Scientist: The target is an AsnC family transcriptional regulator: MALDNLSRILLSELVEDGRASHIKLAERIGLSATAVARRQRALEEEGVIVGYHARLSQKVLGLGVTVIIRLALNSQSEDALSAFEKAVAKCPSVLRCFLMSGEDDYLLTVVARDVEDFEHVHKTQLSRLPHVARIQSSFALRQVIERPVLPPLQSGEGRHGQADRERRTPRQMT

The starting minibinder is: SKLKHILNIFLPPDSIKELRFVGLKFLHKDGELKLISSEKYNGYDYDYSIEKVDDKGNWTITAVQQ

Modelled complex:
């Protein structure tokens, strides 16, 4: 998939303001509103834009804790992984679940109102997951960064200076 | 096989707080964390250990199904 520069700019504007009108976008990026509409629709049809969603405040909604969960299963069989994944998909407090390389099999992100609410989530949602041998829960003390996916930089832009620097002939040291 | 739970939590050293984990109830007071009561959790009793990770308020509680 290759993005031209105008599509990259359009995507960057939409990431910042997903409610921006075609007229507003056209003014910002220097296209007609009709051209913006066509480009945006094409990006949607190609799956570059997968959807538009409201972003909600955990703070305003009273979801004051985020907990990172590391899980190890007692079986690595395809059936065990499938059963676990089917069950975790039904856990409403689990926002994200990754199958992981390394020691732990899964990494989850869980939100709850507070520590007491998390105990309930742990009891009713996490502890009932099949094939689990170990659950490690770590409270996130502070969310430092949350950032949307952005379109990649143009080829050669931003990193271009490495090619223009004076080059030294490498020597293998012993 | 015995299910194992690990909780990593921050409790400010000057705080007083009760904490429930895996049917175990702990009291944090005067920079210490101690068990004060227990009950079954999803039908099981749990053995536990407490680790004071540092003096800044980081604790690890481990609970293993009996």
């Amino acid at each position: 998939m290759a993005l031209d520069n105008l599509s990259r700019i359009l995507l960057s504007e939409l990431v910042e303001d997903g409610r921006a009108s075609h007229i507003k976008l056209a003014e910002r990026i220097g296209l007609s509103a009709t051209a913006v509409a066509r480009r945006q629709r094409a990006l949607e049809e190609e799956g570059v834009i997968v959807g538009y969603h409201a972003r909600l405040s955990q703070k305003v909604l009273g979801l004051g804790v985020t907990v990172i969960i590391r899980l190890a299963l007692n079986s690595q069989s395809e059936d065990a992984l499938s059963a676990f994944e089917k069950a975790v998909a039904k856990c409403p407090s689990v926002l994200r679940c990754f199958l992981m390389s390394g020691e732990d099999d899964y990494l989850l992100t869980v939100v709850a109102r507070d520590v007491e609410d998390f105990e309930h989530v742990h009891k009713t949602q996490l502890s009932r997951l099949p094939h689990v041998a170990r659950i490690q829960s770590s409270f996130a003390l502070r969310q430092v960064i949350e950032r949307p996916v952005l379109p990649p930089l143009q080829s050669g832009e931003g990193r271009h200076g490495q090619a223009d620097r004076e080059r030294r002939t490498p020597r293998q040291m012993t | 096989s015995k299910l194992k739970h690990i909780l990593n939590i921050f409790l400010p050293p000057d705080s007083i707080k009760e904490l429930r984990f895996v049917g175990l109830k702990f009291l944090h007071k005067d920079g210490e964390l101690k068990l004060i009561s227990s009950e079954k959790y999803n039908g099981y009793d749990y053995d536990y250990s407490i680790e004071k990770v540092d003096d800044k308020g980081n604790w690890t509680i481990t609970a293993v199904q009996q």

Colleague: All structures and effects here are computed predictions about the binding interface, not measurements.

Scientist: The first design changes the binder by Ile6Trp + Leu7Ala + Asn8Thr. On the target, Ile6 touches Arg134 and Gln136, Leu7 touches Phe139, and Asn8 hydrogen-bonds to Ser138. What happens?

Colleague: A large predicted loss, with no reliable placement of the binder. Binder residues 6 and 8 normally pair through their backbones with the target strand from Ile135 to Phe139, so the combination may disrupt that pairing.

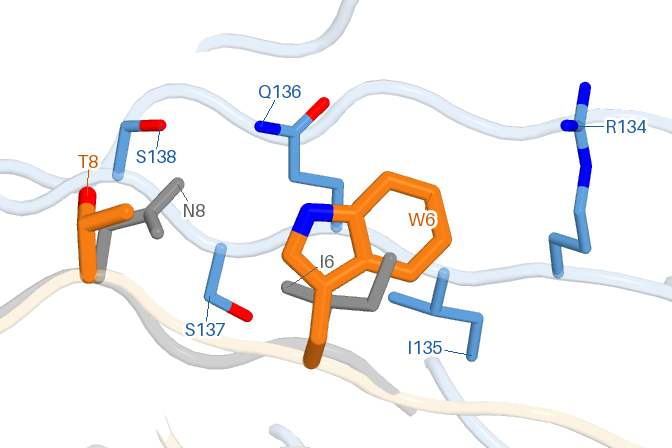
Ile6Trp + Asn8Thr beside target residues Arg134 to Ser138, with old side chains gray, new ones orange and target residues blue. Each close-up shows one of several predicted models, with close polar atoms joined by dashes; only those that persist from model to model count as bonds in the text.

Scientist: What about Asp45Pro, in a binder loop that makes no lasting contact with the target?

Colleague: It is predicted to be neutral and is not kept. Proline makes no stable contact either, and the loop apparently tolerates its rigidity.

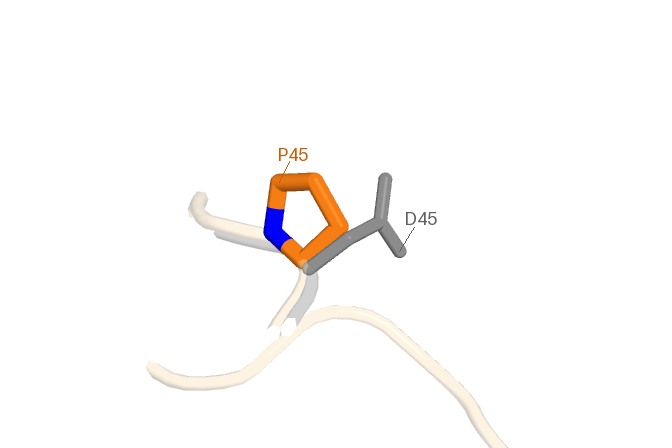
Asp45Pro, with no target residue near enough to draw.

Scientist: And Ile6Tyr + Asn8Thr, where the old side chains meet the target's Arg134, Gln136 and Ser138?

Colleague: Predicted affinity falls. Tyr6 keeps isoleucine's contacts, but Thr8 loses the backbone hydrogen bond to target Phe139 and the packing against Ser138. That end of the strand pairing may loosen, though either replacement could be responsible.

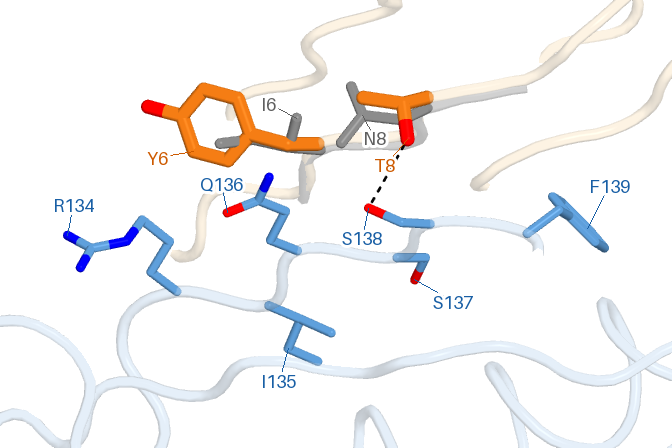
Ile6Tyr + Asn8Thr along target residues Arg134 to Phe139.

Scientist: Next is Ile6His + Phe21Tyr. Ile6 lies against target Arg134 and Gln136, while Phe21, on the binder's second strand, only grazes His122.

Colleague: The pair is predicted to be deleterious. His6 retains the old contacts and Tyr21 settles against target His122, so the contacts do not explain the loss.

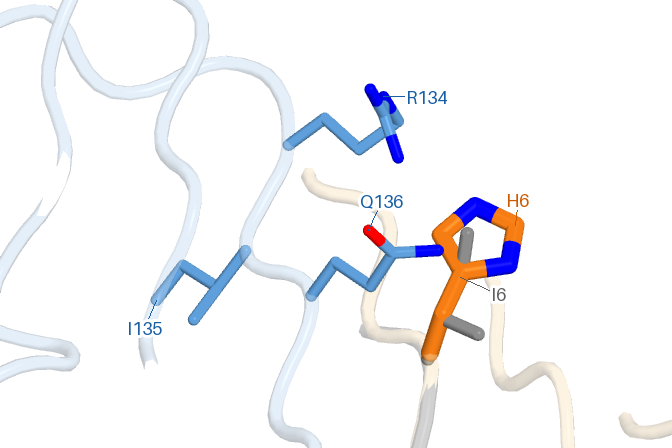
Ile6His beside target Arg134, Ile135 and Gln136.

Scientist: How does Ile6Gly + Arg20Asn fare? It changes the same isoleucine and a second-strand arginine that brushes target Glu119.

Colleague: Predicted affinity holds about level, and the parent sequence stays. Gly6 loses the side-chain packing but keeps its backbone bonds to target Ile135 and Ser137, while binder Asn8 gains a hydrogen bond to Gln136. The backbone may matter more than the side chain at position 6.

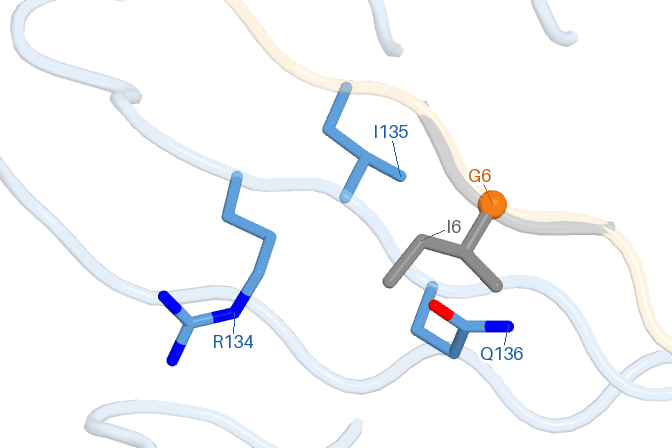
Ile6Gly opposite target Arg134, Ile135 and Gln136.

Scientist: Consider His5Asp + Asn42Glu + Tyr44Asp. His5 touches and hydrogen-bonds to target His122. In the binder loop, Asn42 bonds to the backbone of target Lys123, and Tyr44 has no regular partner.

Colleague: Predicted affinity falls sharply, and no dependable complex emerges. Losing histidine's packing or adding three negative charges could be the cause, but their effects cannot be separated.

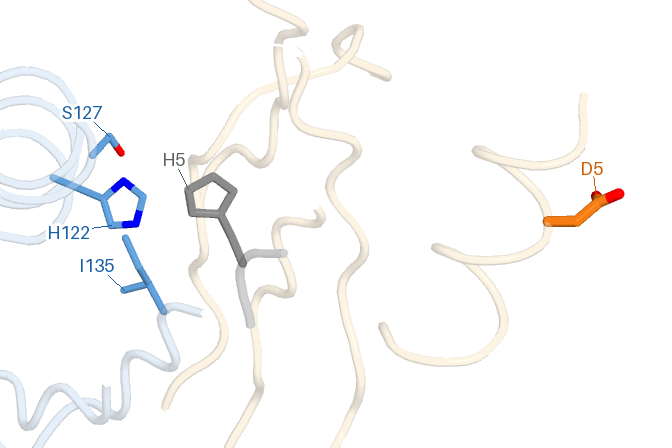
His5Asp overlaid on the parent's pose, near target His122, Ser127 and Ile135.

Scientist: What does Leu7Phe do alone? This first-strand leucine rests against target Phe139.

Colleague: It gives a predicted gain and becomes the parent sequence. Phe7 contacts target Ser137, binder Leu19 reaches Val115, and binder Phe21 meets both Val115 and Phe139. The larger ring probably helps neighbouring nonpolar side chains fit between the target's helix and strand.

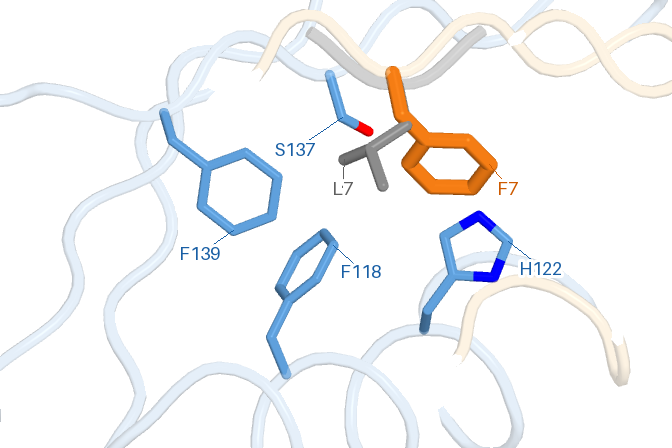
Leu7Phe among target Phe118, His122, Ser137 and Phe139.

Scientist: Now Lys4Tyr + His5Val + Phe21His. Lys4 pairs with the backbone of target Ala133 and Ile135 and touches Arg134, His5 bonds to His122, and Phe21 meets Val115 and Phe139.

Colleague: This is predicted to be strongly deleterious, leaving the binder's position uncertain. Valine cannot make histidine's side-chain hydrogen bond, and His21 brings polarity to a nonpolar patch. Any of the three might contribute.

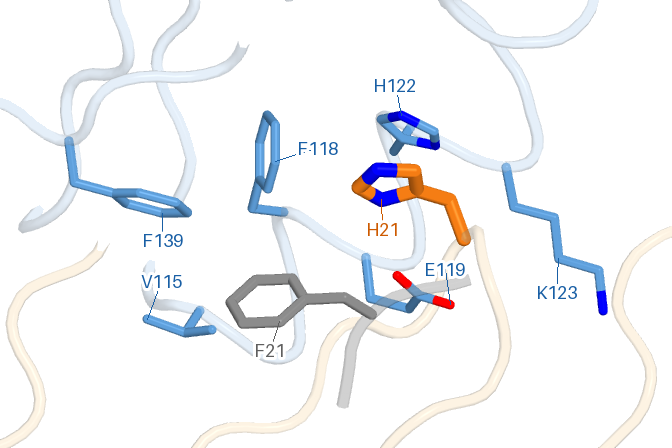
Phe21His overlaid on the parent's pose, with target residues including Val115, Phe118, His122 and Phe139.

Scientist: What about the loop replacements Ser1Gln + Leu3Lys + Asn42Leu? Ser1 has no stable contact, Leu3 touches target Val132 and Ala133, and Asn42 now hydrogen-bonds to Ser127.

Colleague: Predicted affinity rises, and all three carry forward. Gln1 skims target Asn74, Lys3 bonds to the backbone of Ser127, and Leu42 lies against Lys123. Lysine can donate a hydrogen bond to a carbonyl, and leucine suits the hydrocarbon stretch of the target's lysine, so both plausibly help.

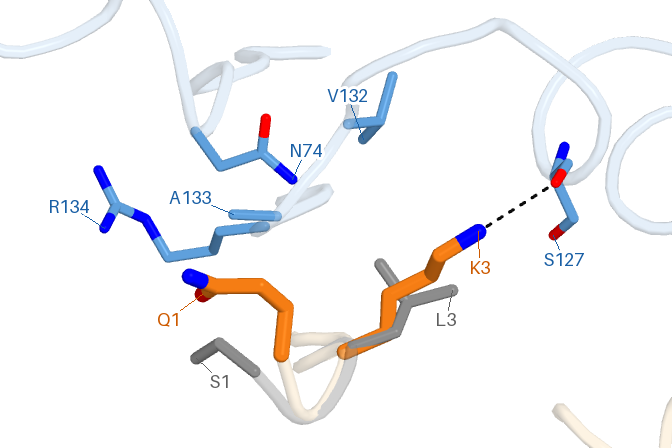
Ser1Gln + Leu3Lys near target Asn74, Ser127, Val132, Ala133 and Arg134.

Scientist: Then Lys4Glu + Val22Ala? Lys4 sits against target Arg134, and the loop residue Val22 just reaches His122.

Colleague: The pair is predicted to be beneficial and joins the parent sequence. Glu4 keeps lysine's contacts, while Ala22 has no consistent partner. Binder Ile6 regains contact with Arg134 and Leu42 adds Ser127, although His5 loses its hydrogen bond to His122. A negative charge in place of a positive one beside target Arg134 is a likely reason, but it is not isolated here.

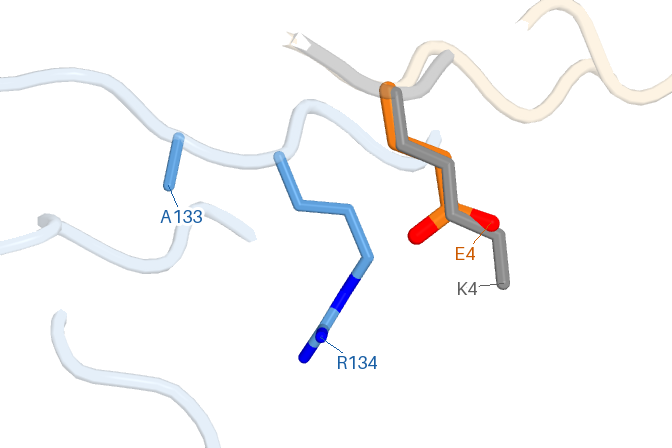
Lys4Glu next to target Ala133 and Arg134.

Scientist: What happens with Glu4Phe, at that same contact with target Arg134?

Colleague: There is a predicted loss. Phe4 preserves both the backbone bonds and the packing, which suggests that glutamate's charge or polarity adds something beyond contact alone.

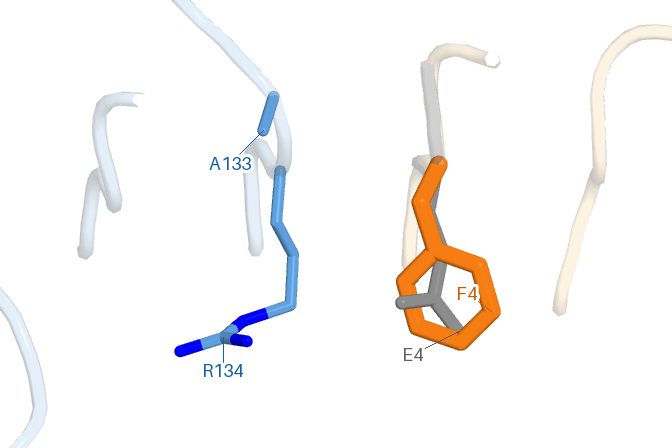
Glu4Phe next to target Ala133 and Arg134.

Scientist: And Lys3Arg, where the lysine hydrogen-bonds to the backbone of target Ser127?

Colleague: It is predicted to be neutral, so lysine stays. Arg3 keeps that bond, adds one to the backbone of target Val132, and touches Val132 and Ala133. The shared Ser127 bond may be enough, since the extra contacts bring no clear advantage.

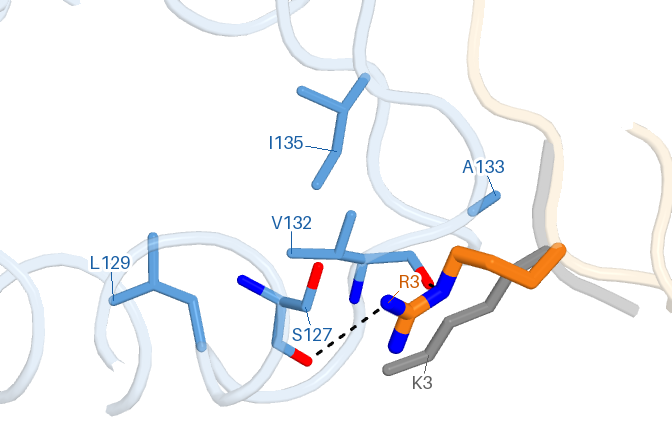
Lys3Arg among target Ser127, Leu129, Val132, Ala133 and Ile135.

Scientist: Next is Phe7Arg + Arg20Pro + Leu42Ala. In this parent sequence, Phe7 touches target His122, Arg20 touches Glu119, and Leu42 touches Lys123 and Ser127.

Colleague: The predicted loss is large, with no trustworthy bound arrangement. Each replacement is a plausible cause: arginine puts charge into a largely nonpolar cluster, proline removes a strand's backbone hydrogen-bond donor, and alanine offers little packing surface.

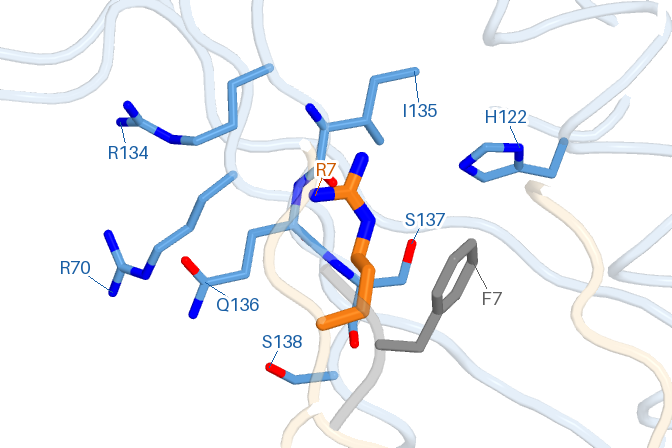
Phe7Arg overlaid on the parent's pose, with target Arg70, His122 and Arg134 to Ser138.

Scientist: How about Glu4Asp + Phe21Val? Glu4 contacts target Arg134, and Phe21 contacts Val115 and Phe139.

Colleague: Predicted affinity falls steeply. Asp4 keeps the backbone bonds but no longer rests on Arg134, and Val21 loses both partners, merely brushing target Glu119. Both side chains seem too short, though their shares of the loss are unknown.

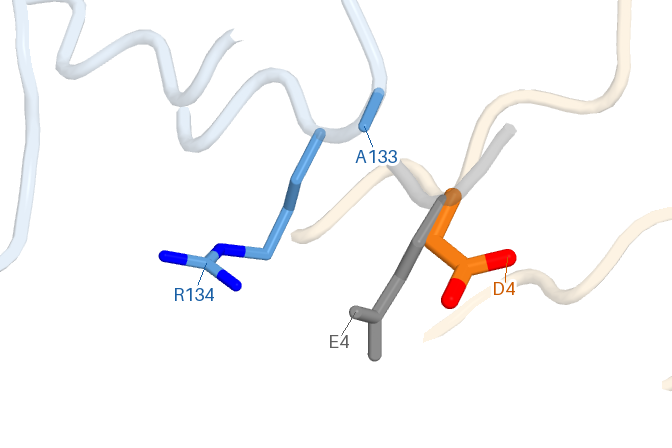
Glu4Asp next to target Ala133 and Arg134.

Scientist: Ala22Val + Leu42Asn restores two starting residues. Ala22 has no regular contact, while Leu42 lies against target Lys123 and Ser127. What follows?

Colleague: The design is predicted to be deleterious. Val22 lightly touches target Glu119 and His122, Asn42 keeps only Lys123, and binder His5 recovers its hydrogen bond to His122. That bond apparently cannot offset giving up leucine, alanine or both.

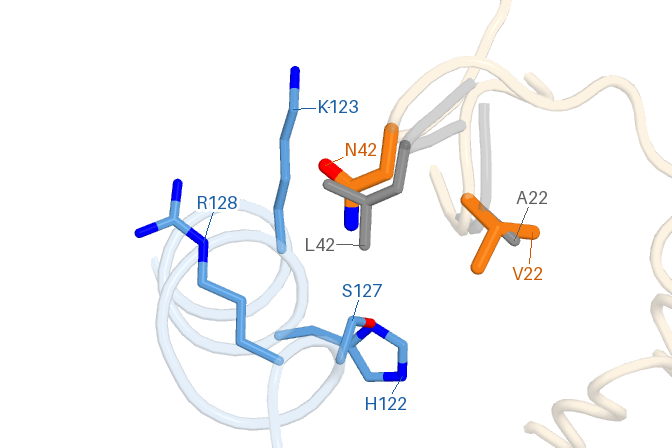
Ala22Val + Leu42Asn near target His122, Lys123, Ser127 and Arg128.

Scientist: What about Phe7His, changing the ring that lies against target His122?

Colleague: Predicted affinity falls. His7 contacts target Ser137 and Phe139 instead, and binder Phe21 loses Val115 and Phe139. Those are the contacts it gains with Leu7Phe, supporting the idea that Phe7 positions Phe21.

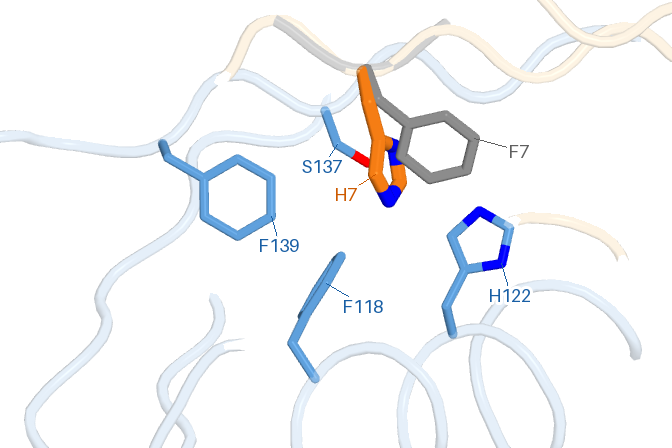
Phe7His among target Phe118, His122, Ser137 and Phe139.

Scientist: And Leu42Tyr, at the loop's contact with target Lys123 and Ser127?

Colleague: It brings a predicted loss. Tyr42 touches target Lys123 and Arg128 and bonds to the Lys123 backbone. Meanwhile, binder Tyr41 loses its own bond to that backbone and its packing against His122, so the larger ring probably displaces its neighbour.

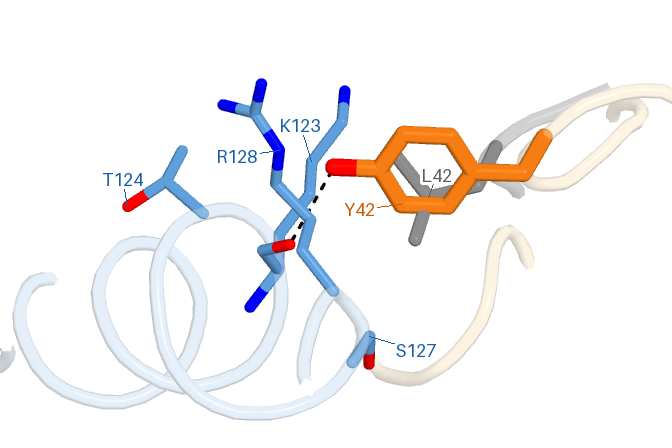
Leu42Tyr beside target Lys123, Thr124, Ser127 and Arg128.

Scientist: What does Glu4Pro + Leu42Phe do? Glu4 pairs with target Ala133 and Ile135, and Leu42 touches Lys123 and Ser127.

Colleague: It is predicted to be strongly deleterious. Pro4, lacking an amide hydrogen, loses the backbone bond to Ala133. Phe42 adds target Arg128, but binder Tyr41 loses the same contacts as with Leu42Tyr. A frayed strand pairing and a crowded loop may both contribute.

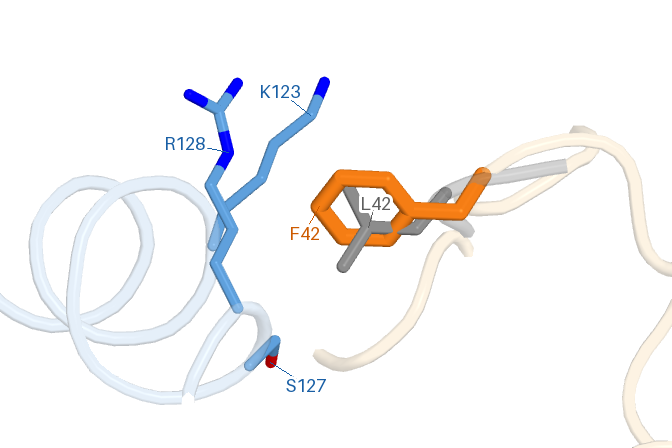
Leu42Phe beside target Lys123, Ser127 and Arg128.

Scientist: Which design is best overall?

Colleague: The one carrying Ser1Gln + Leu3Lys + Lys4Glu + Leu7Phe + Val22Ala + Asn42Leu, a large predicted gain over the start with a confidently modelled interface. Its sequence is: QKKEHIFNIFLPPDSIKELRFAGLKFLHKDGELKLISSEKYLGYDYDYSIEKVDDKGNWTITAVQQ

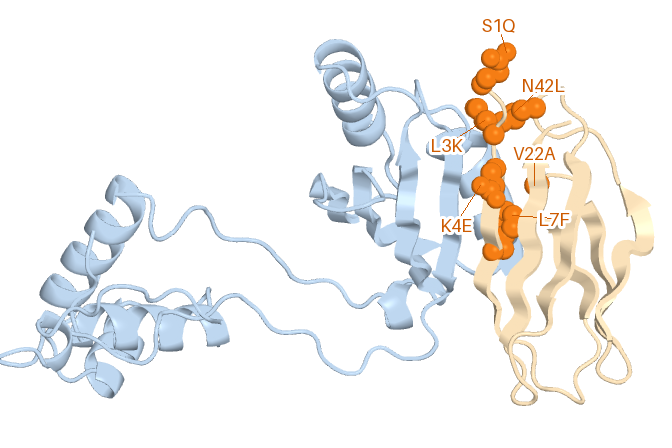
The final complex, with the target pale blue, the binder pale orange and side chains that differ from the start as orange spheres.

Scientist: So what does this target want from a binder?

Colleague: The predictions favor a strand whose residues 4, 6 and 8 pair through their backbones with target Ala133 to Phe139. They favor glutamate at 4, beside Arg134, and retain Ile6 and Asn8, although the side chain at 6 may be dispensable. Binder His5 rests against target His122 and Ile135, while Ile9 and Phe10, never varied, cover Phe139 and Leu141.

They also favor phenylalanines at binder positions 7 and 21, together meeting target His122, Val115 and Phe139. In the loops, lysine or arginine at 3 reaches the backbone of target Ser127, and a medium-sized nonpolar leucine at 42 leaves Tyr41 room to engage His122, Lys123 and Ser127.

They disfavor phenylalanine at 4, histidine at 7 and tyrosine at 42. Combined replacements also suggest, less firmly, avoiding proline in the strands, rings at 6, small or polar residues at 21, and the loss of His5. Extra contacts alone do not ensure a predicted gain, especially when a neighbour loses its own.